Biochemist: The target is a STAS/SEC14 domain-containing protein from Actinomycetes.

Target sequence: MIRMLDGMPEGVLGVETLDRLTAEDYTGTLLPALDTAVKESGKIRIVLVFRAKFEGMEPGAAWQDLKMGVRDWNAWERIALVTDHAWMKDGFRLFAWAMPGEARAFGLAEQDDAVTWAAGKR

Starting minibinder: SQERVKAMIAFTEEMLKKGKVDFVLDFFVDVALRRVAGDDGVDEETKEELKKLAERVEEALEKRQ

Predicted structure:
């Protein structure tokens, strides 16, 4: 189950994962929101929140589609990862060099900072 | 950026050993593979090591089904 966050600054997508990212969540909610952002401005600024209950993604075709969707690399402008899972933060920071756009990791208590950063000027 | 890729490999091996294999780890490794594909600063042995590691991550994900 994912939820689009309310109250985001203009031009910022907020997405929260609650327990498990399903194929339907990905294809029915996340992908359309990303497509809309690209159509409206050509750029994606996103805040991804992974709660402590996050249990991963349903495997299969939706996962492969996610990986192929990264092919729009020029659209990614800022990617904020918000989680208290230490391995996710450590991994995201280590792999940030390879990420499209600017990428930063934040703890859950820093979610407002993440939103501010994602909305900020370059 | 030979050292950075070696650190990525070590991180991924640690996650595999701990059983922390999910789509996030697979995504990290896939992004790294794409980044190094044309990078002359990373030797071919290290690129091959990362490729084999990506295969191990995908195999581990399939076993979780």
């Amino acid at each position: 189950m994912i939820r689009m966050l309310d109250g985001m600054p203009e031009g910022v997508l907020g997405v929260e994962t609650l327990d498990r990212l399903t194929a339907e969540d990905y294809t029915g909610t996340l992908l359309p929101a990303l497509d809309t952002a690209v159509k409206e401005s050509g750029k994606i600024r996103i805040v991804l929140v992974f709660r402590a209950k996050f249990e991963g993604m349903e495997p299969g075709a939706a996962w492969q589609d996610l990986k192929m969707g990264v092919r729009d690399w020029n659209a990614w402008e800022r990617i904020a990862l918000v989680t208290d899972h230490a391995w996710m933060k450590d991994g995201f920071r280590l792999f940030a060099w390879a990420m499209p756009g600017e990428a930063r990791a934040f703890g859950l208590a820093e979610q407002d900072d993440a939103v501010t950063w994602a909305a900020g000027k370059r | 950026s030979q050292e950075r890729v070696k650190a990525m490999i070590a991180f991924t091996e640690e996650m595999l050993k701990k059983g922390k294999v999910d789509f996030v780890l697979d995504f990290f490794v896939d992004v790294a593979l794409r980044r190094v594909a044309g990078d002359d600063g990373v030797d071919e042995e290290t690129k091959e090591e990362l490729k084999k590691l990506a295969e191990r991550v995908e195999e581990a994900l399939e076993k979780r089904q």

Structural biologist: All the structures and binding effects here are computed, and would need confirming by experiment.

Biochemist: With the starting binder as the template, what do F11N, L25I, F27Y and R34K do?

Structural biologist: They are predicted to destabilize the complex greatly. F11, on the binder's first helix, lies against target D90, G91, L94 and F95, a largely nonpolar patch that probably suits asparagine poorly. The variant has no reliable pose, though, and no single change can be blamed.

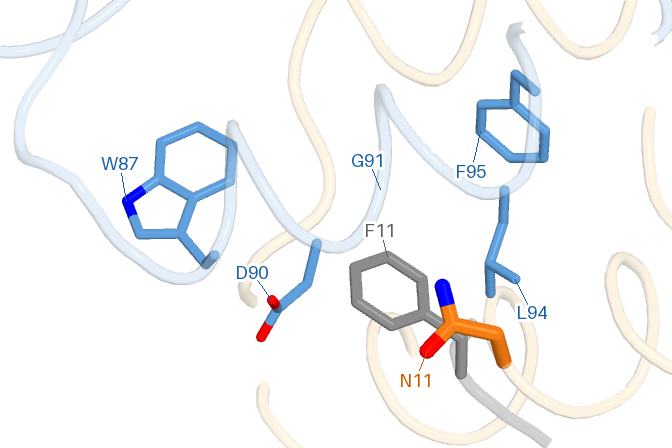
F11N is shown with target W87, D90, G91, L94 and F95, with the old side chain gray, the new one orange and target residues blue. Only one of the repeated predictions is pictured each time, with dashes for its possible hydrogen bonds; the description keeps to bonds found in a majority of the models.

Biochemist: What about F27V, R35F and E58H?

Structural biologist: That set is predicted to destabilize the complex. On the binder's second helix, valine loses F27's contacts with target W63 and M99, while F35 meets target W97 and A98 as arginine did. On the third helix, H58 gives up a salt bridge to target K67.

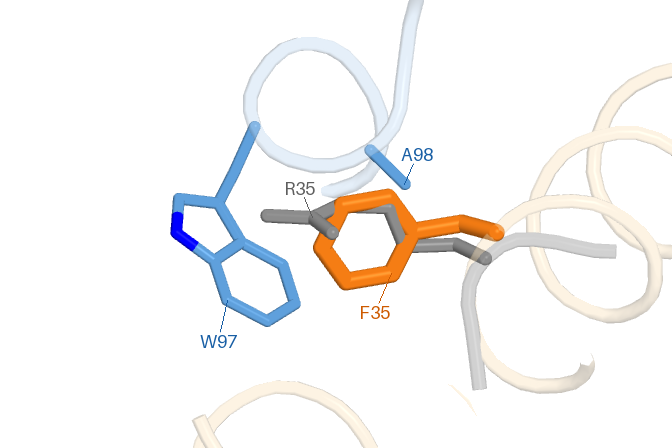
R35F is shown beside target W97 and A98.

Biochemist: How do R4Y, F11L and F28I fare?

Structural biologist: The prediction is strong destabilization, with no dependable pose. In the template, F28 covers target G91, F92, F95 and M99, beside F11's patch. Glycine has no side chain, so G91 may leave a shallow surface that flat rings fill better than branched groups.

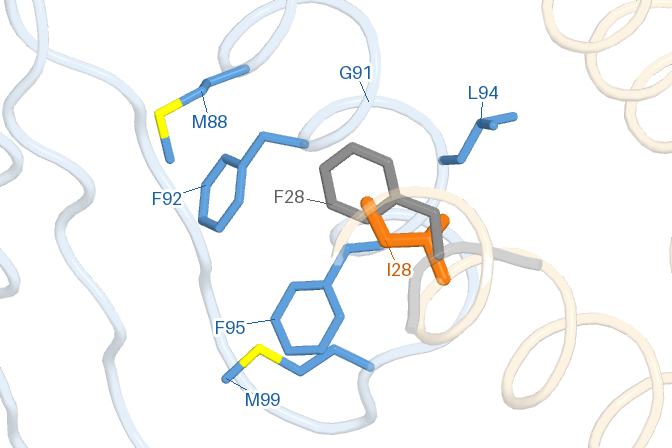
F28I appears among target G91, F92, F95 and M99.

Biochemist: And F23V, F27M and V31Q?

Structural biologist: Predicted stability is about the same, so the template stays. V23 keeps target M57 and W63 but loses L21, F54 and G56. M27 meets target W63 and K67, and Q31 retains only target M99. New contacts elsewhere, including binder V29 with target F95, may compensate.

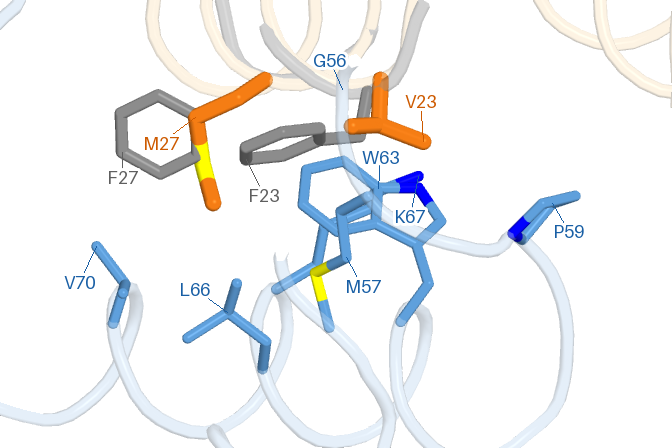
F23V and F27M are drawn with target M57, W63 and K67.

Biochemist: What happens with R4W and F11T?

Structural biologist: The pair is predicted to destabilize the complex. W4 rests on target W97 as arginine did, but T11 reaches only L94 of the target patch that F11 covered. The smaller side chain is a plausible cause.

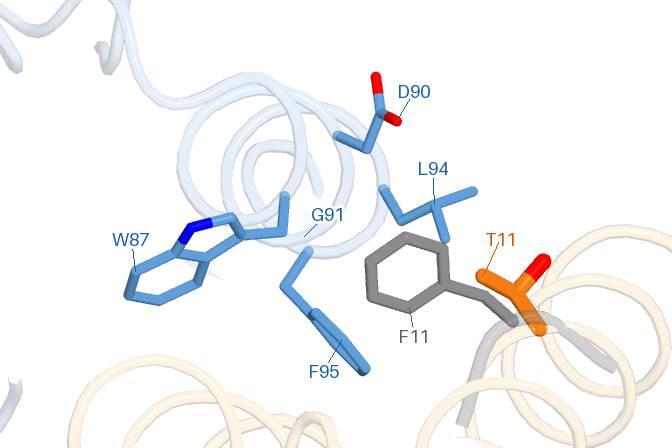
F11T is shown near target D90, G91, L94 and F95.

Biochemist: The next round has R4S, F28L and R35H. How does it compare?

Structural biologist: It is predicted to destabilize the complex. S4 and H35 keep their predecessors' partners, whereas L28 holds target G91, F92 and F95 but falls short of M99. Binder S1 also leaves target W97.

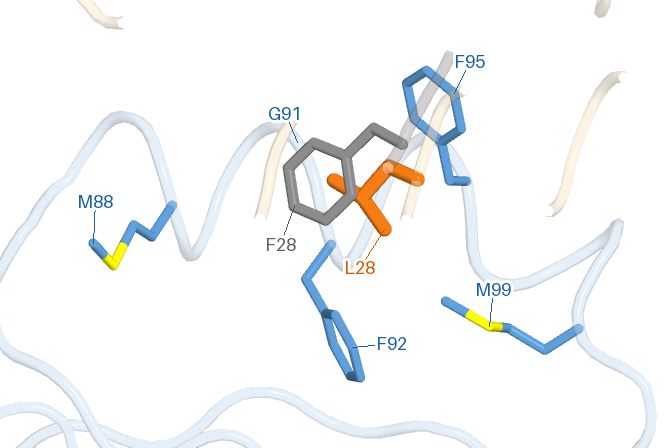
F28L is drawn with target G91, F92, F95 and M99.

Biochemist: What of R4L, F11L, D22F and D26L?

Structural biologist: Severe destabilization is predicted, and the binder cannot be placed reliably. The changes remove F11's ring, along with D26's hydrogen bond to target W63 and salt bridge to target K67. Which loss matters is unresolved.

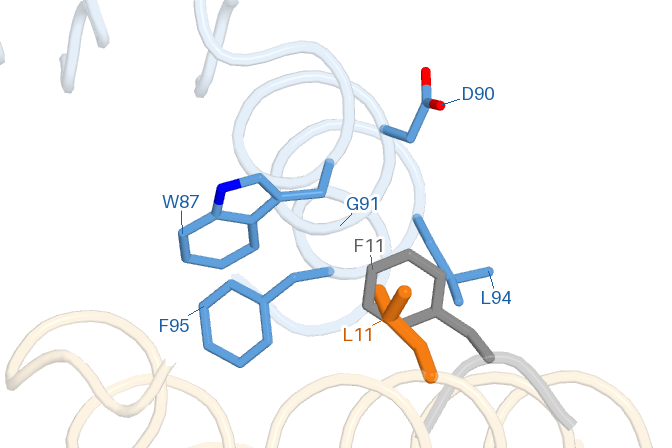
F11L appears beside target G91, L94 and F95.

Biochemist: How about R4K with F28S?

Structural biologist: Together they are predicted to destabilize the complex. K4 still meets target W97, but S28 keeps only target F95, losing G91, F92 and M99. A small polar serine probably leaves that hydrophobic surface poorly covered.

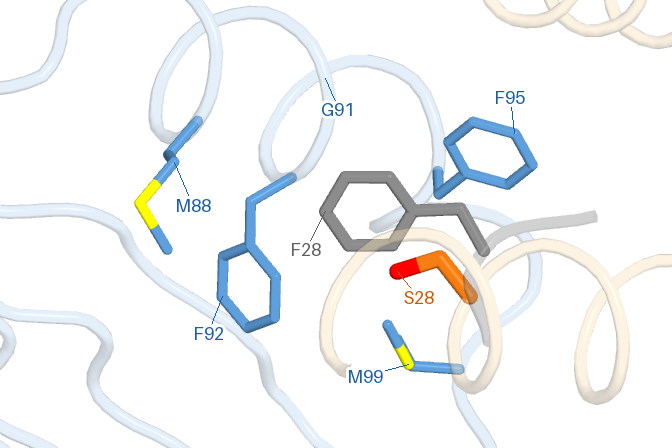
F28S is shown with target G91, F92, F95 and M99.

Biochemist: What follows from D26L, D30L and E62K?

Structural biologist: The complex is predicted to be destabilized. Both aspartates contact target K67 in the template, while neither leucine finds a steady partner, and the binder shifts. Binder position 62 has no lasting contact before or after.

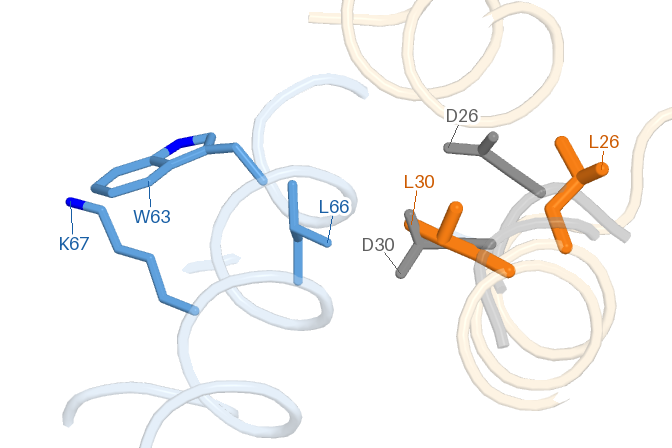
D26L and D30L are drawn near target W63, L66 and K67.

Biochemist: And R4E with K20N?

Structural biologist: These are predicted to destabilize the complex. E4 stays against target W97, but binder S1 leaves it, and N20 only grazes target W87, where lysine rested. Looser packing around those tryptophans may contribute.

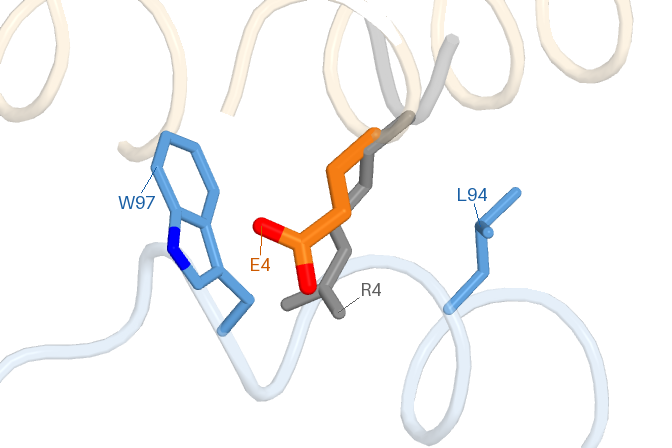
R4E appears with target L94 and W97.

Biochemist: What do R4Q, F23L and R35L do?

Structural biologist: They are predicted to destabilize the complex sharply. The template's F23 spans target L21, F54, G56, M57 and W63, and both arginines lie against target W97. Both ends of the interface may suffer, but there is no trustworthy pose to check.

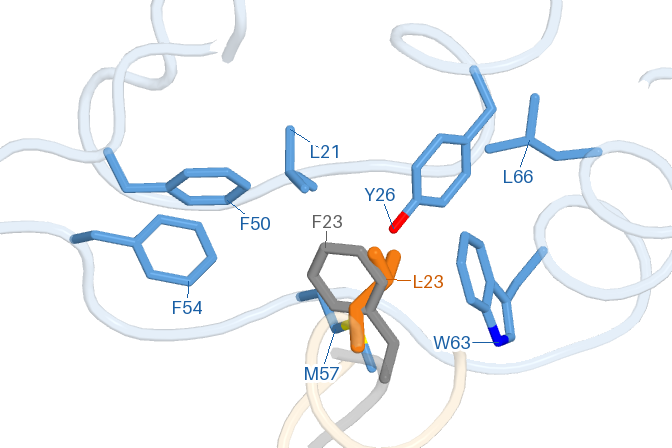
F23L is shown among target L21, F54, M57 and W63.

Biochemist: What about F23Y, D26L, D30R and R35K?

Structural biologist: This combination is predicted to stabilize the complex and becomes the template. Y23 lies against target M57, P59 and W63, while binder V24 gains target F54 and M57, and V29 gains target F95. K35 keeps target W97 and A98. L26 loses the polar links to target W63 and K67, and R30 only brushes K67. The new nonpolar packing may outweigh those losses. D26L also appears in destabilizing rounds, so it cannot be credited alone.

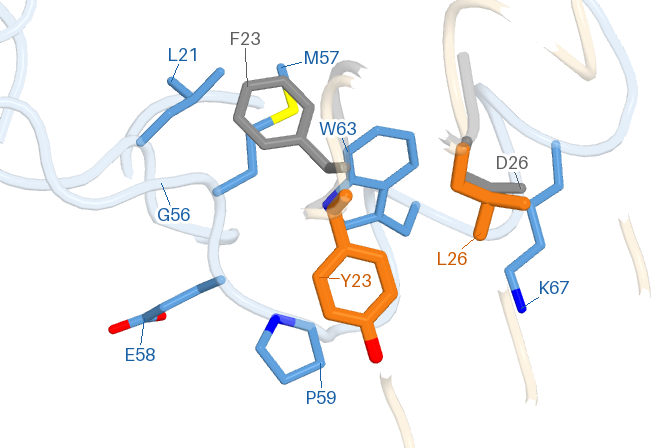
F23Y and D26L are drawn with target M57, P59, W63 and K67.

Biochemist: How do M15Q, V24K, V36I and E58N fare?

Structural biologist: A large destabilization is predicted, with no credible pose. The template's V24 now nestles among target F54, M57, W87 and M88. Burying a charged lysine there would be costly, making it the likeliest culprit.

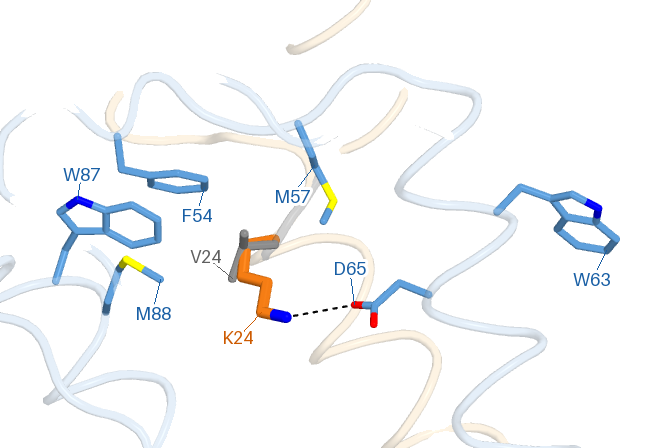
V24K appears among target F54, M57, W87 and M88.

Biochemist: And R4I with F27W?

Structural biologist: They are predicted to stabilize the complex, and both carry forward. I4 offers target W97 a nonpolar partner in place of arginine. The outgoing F27 touches target W63, L66 and V70, whereas W27 reaches target F92 and M99. Either change could supply the gain.

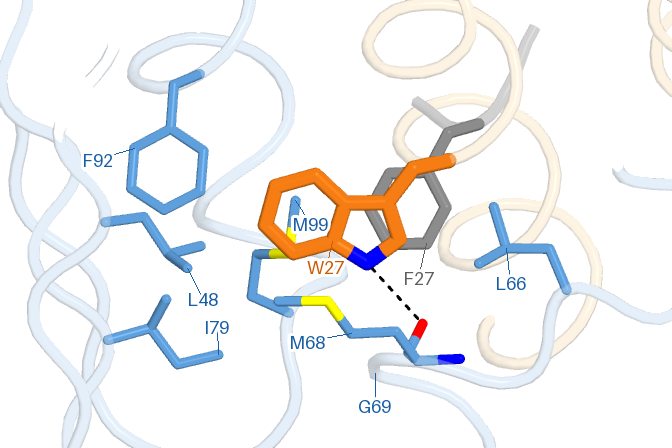
F27W is shown with target L66, F92 and M99.

Biochemist: What comes of K20I, V31I and K35R?

Structural biologist: Predicted stability is essentially unchanged, and the template stands. I20 picks up target W87, I31 adds target V70, and R35 keeps lysine's partners. Binder R34 loses V70, however, so part of the gain may be only an exchange.

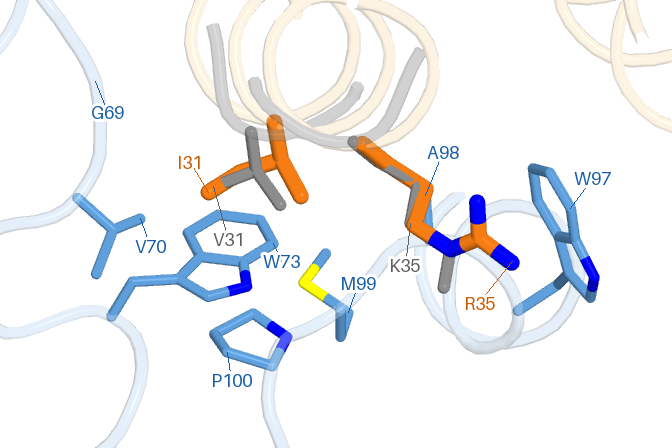
V31I and K35R are drawn with target V70, W73, W97, A98 and M99.

Biochemist: What about K20V, W27L and V31I?

Structural biologist: The prediction is a stabilized complex, making this the new template. In the binder's loop, V20 contacts target W87, where lysine had no steady hold. L27 trades target F92 and M99 for L66, and I31 keeps target A98 and M99 but loses W73. The previous round also reaches W87 without benefit, so the contacts don't fully explain this result.

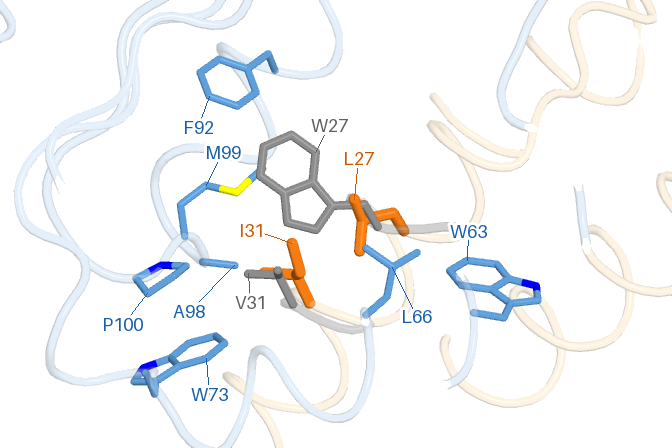
V31I and W27L appear with target L66, W73, F92, A98 and M99.

Biochemist: How do A7E, V24I and L33I compare?

Structural biologist: They are predicted to leave stability much as it is, and are not kept. E7 makes fuller contact than alanine with target L94, and I24 gains target F50 but loses M88. Binder position 33 still has no steady partner, and F11 slips off target F95.

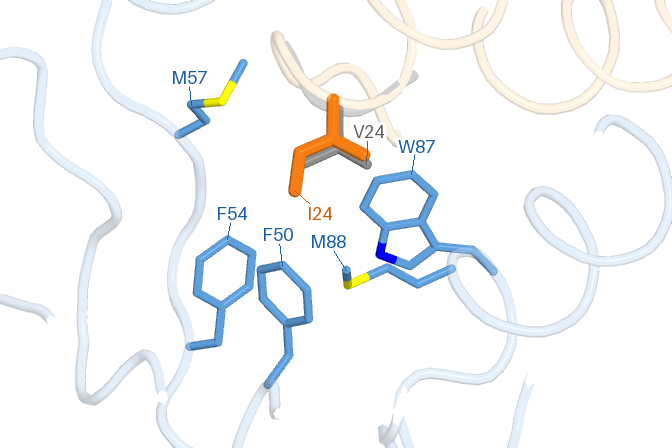
V24I is shown with target F50, F54, M57, W87 and M88.

Biochemist: And V24I with E48R?

Structural biologist: No appreciable change in stability is predicted, so the template remains. I24 adds target F50 while keeping all of valine's partners, and binder position 48 stays clear of the target. Valine apparently fills this pocket well enough.

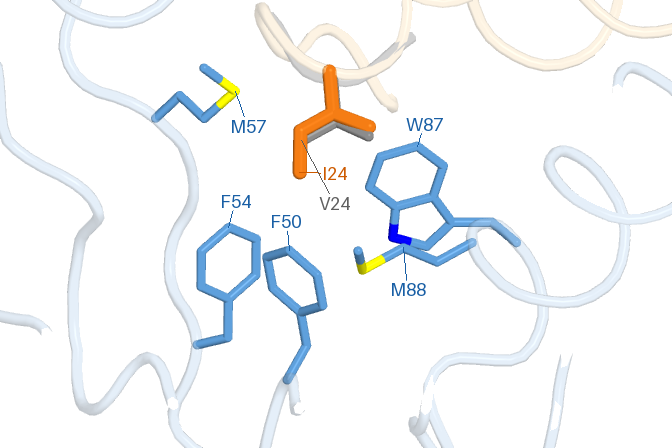
V24I is drawn among target F50, F54, M57, W87 and M88.

Biochemist: What do Y23K, F28L and V29Q do?

Structural biologist: They are predicted to destabilize the complex heavily, leaving no reliable pose. In the template, Y23 covers target M57 and P59, and both F28 and V29 touch target F95. Removing rings while adding charged and polar groups probably undermines that hydrophobic face.

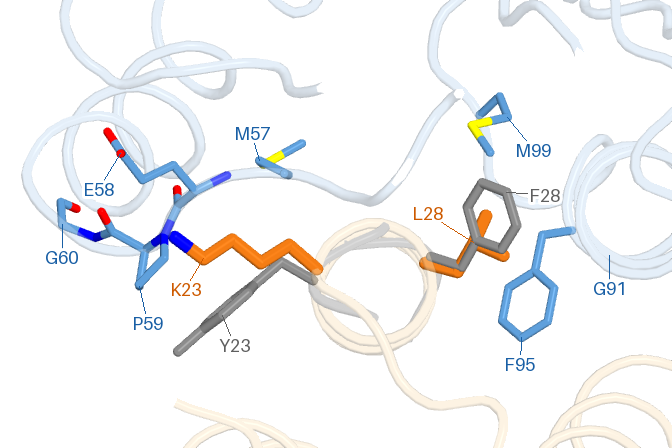
Y23K and F28L are laid onto the template's pose, beside target M57, P59, G91, F95 and M99.

Biochemist: Which design is best overall?

Structural biologist: The one carrying R4I, K20V, F23Y, D26L, F27L, D30R, V31I and R35K. Its interface is modelled confidently, and its complex is predicted to be far more stable than the starting one.

Final sequence: SQEIVKAMIAFTEEMLKKGVVDYVLLLFVRIALRKVAGDDGVDEETKEELKKLAERVEEALEKRQ

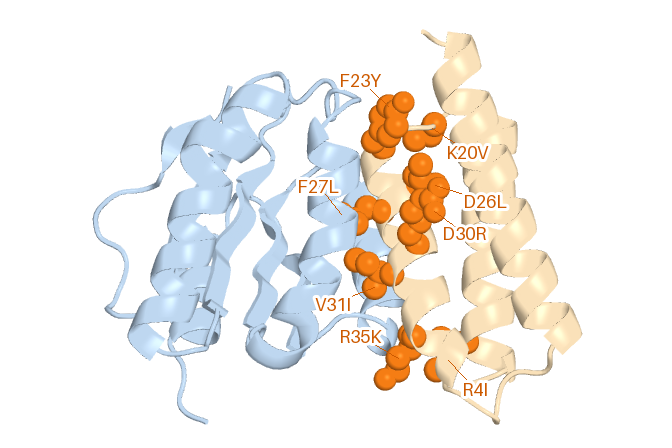
The whole final complex is shown with the target pale blue, the binder pale orange and side chains that differ from the start as orange spheres.

Biochemist: So what does this target want from a binder?

Structural biologist: The predictions favor a broad hydrophobic face on the first two helices. At its center are binder F11 and F28, over the target surface around G91 and F95. Every round replacing either is predicted to destabilize the complex, although always alongside other changes. Binder position 24 suits valine or isoleucine against target F54, M57 and W87.

Around that core, the favored design sets I4 on target W97, V20 on target W87, L27 on target L66 and I31 on target A98 and M99. Its Y23 covers target M57 and P59, though valine is tolerated there in one combination. Binder position 35 accepts lysine or arginine beside target W97, and the starting salt bridges to target K67 appear dispensable when other packing compensates.

The predictions argue against smaller or polar side chains at binder positions 11 and 28, against a charge at 24, and against assuming that an extra contact means a more stable complex.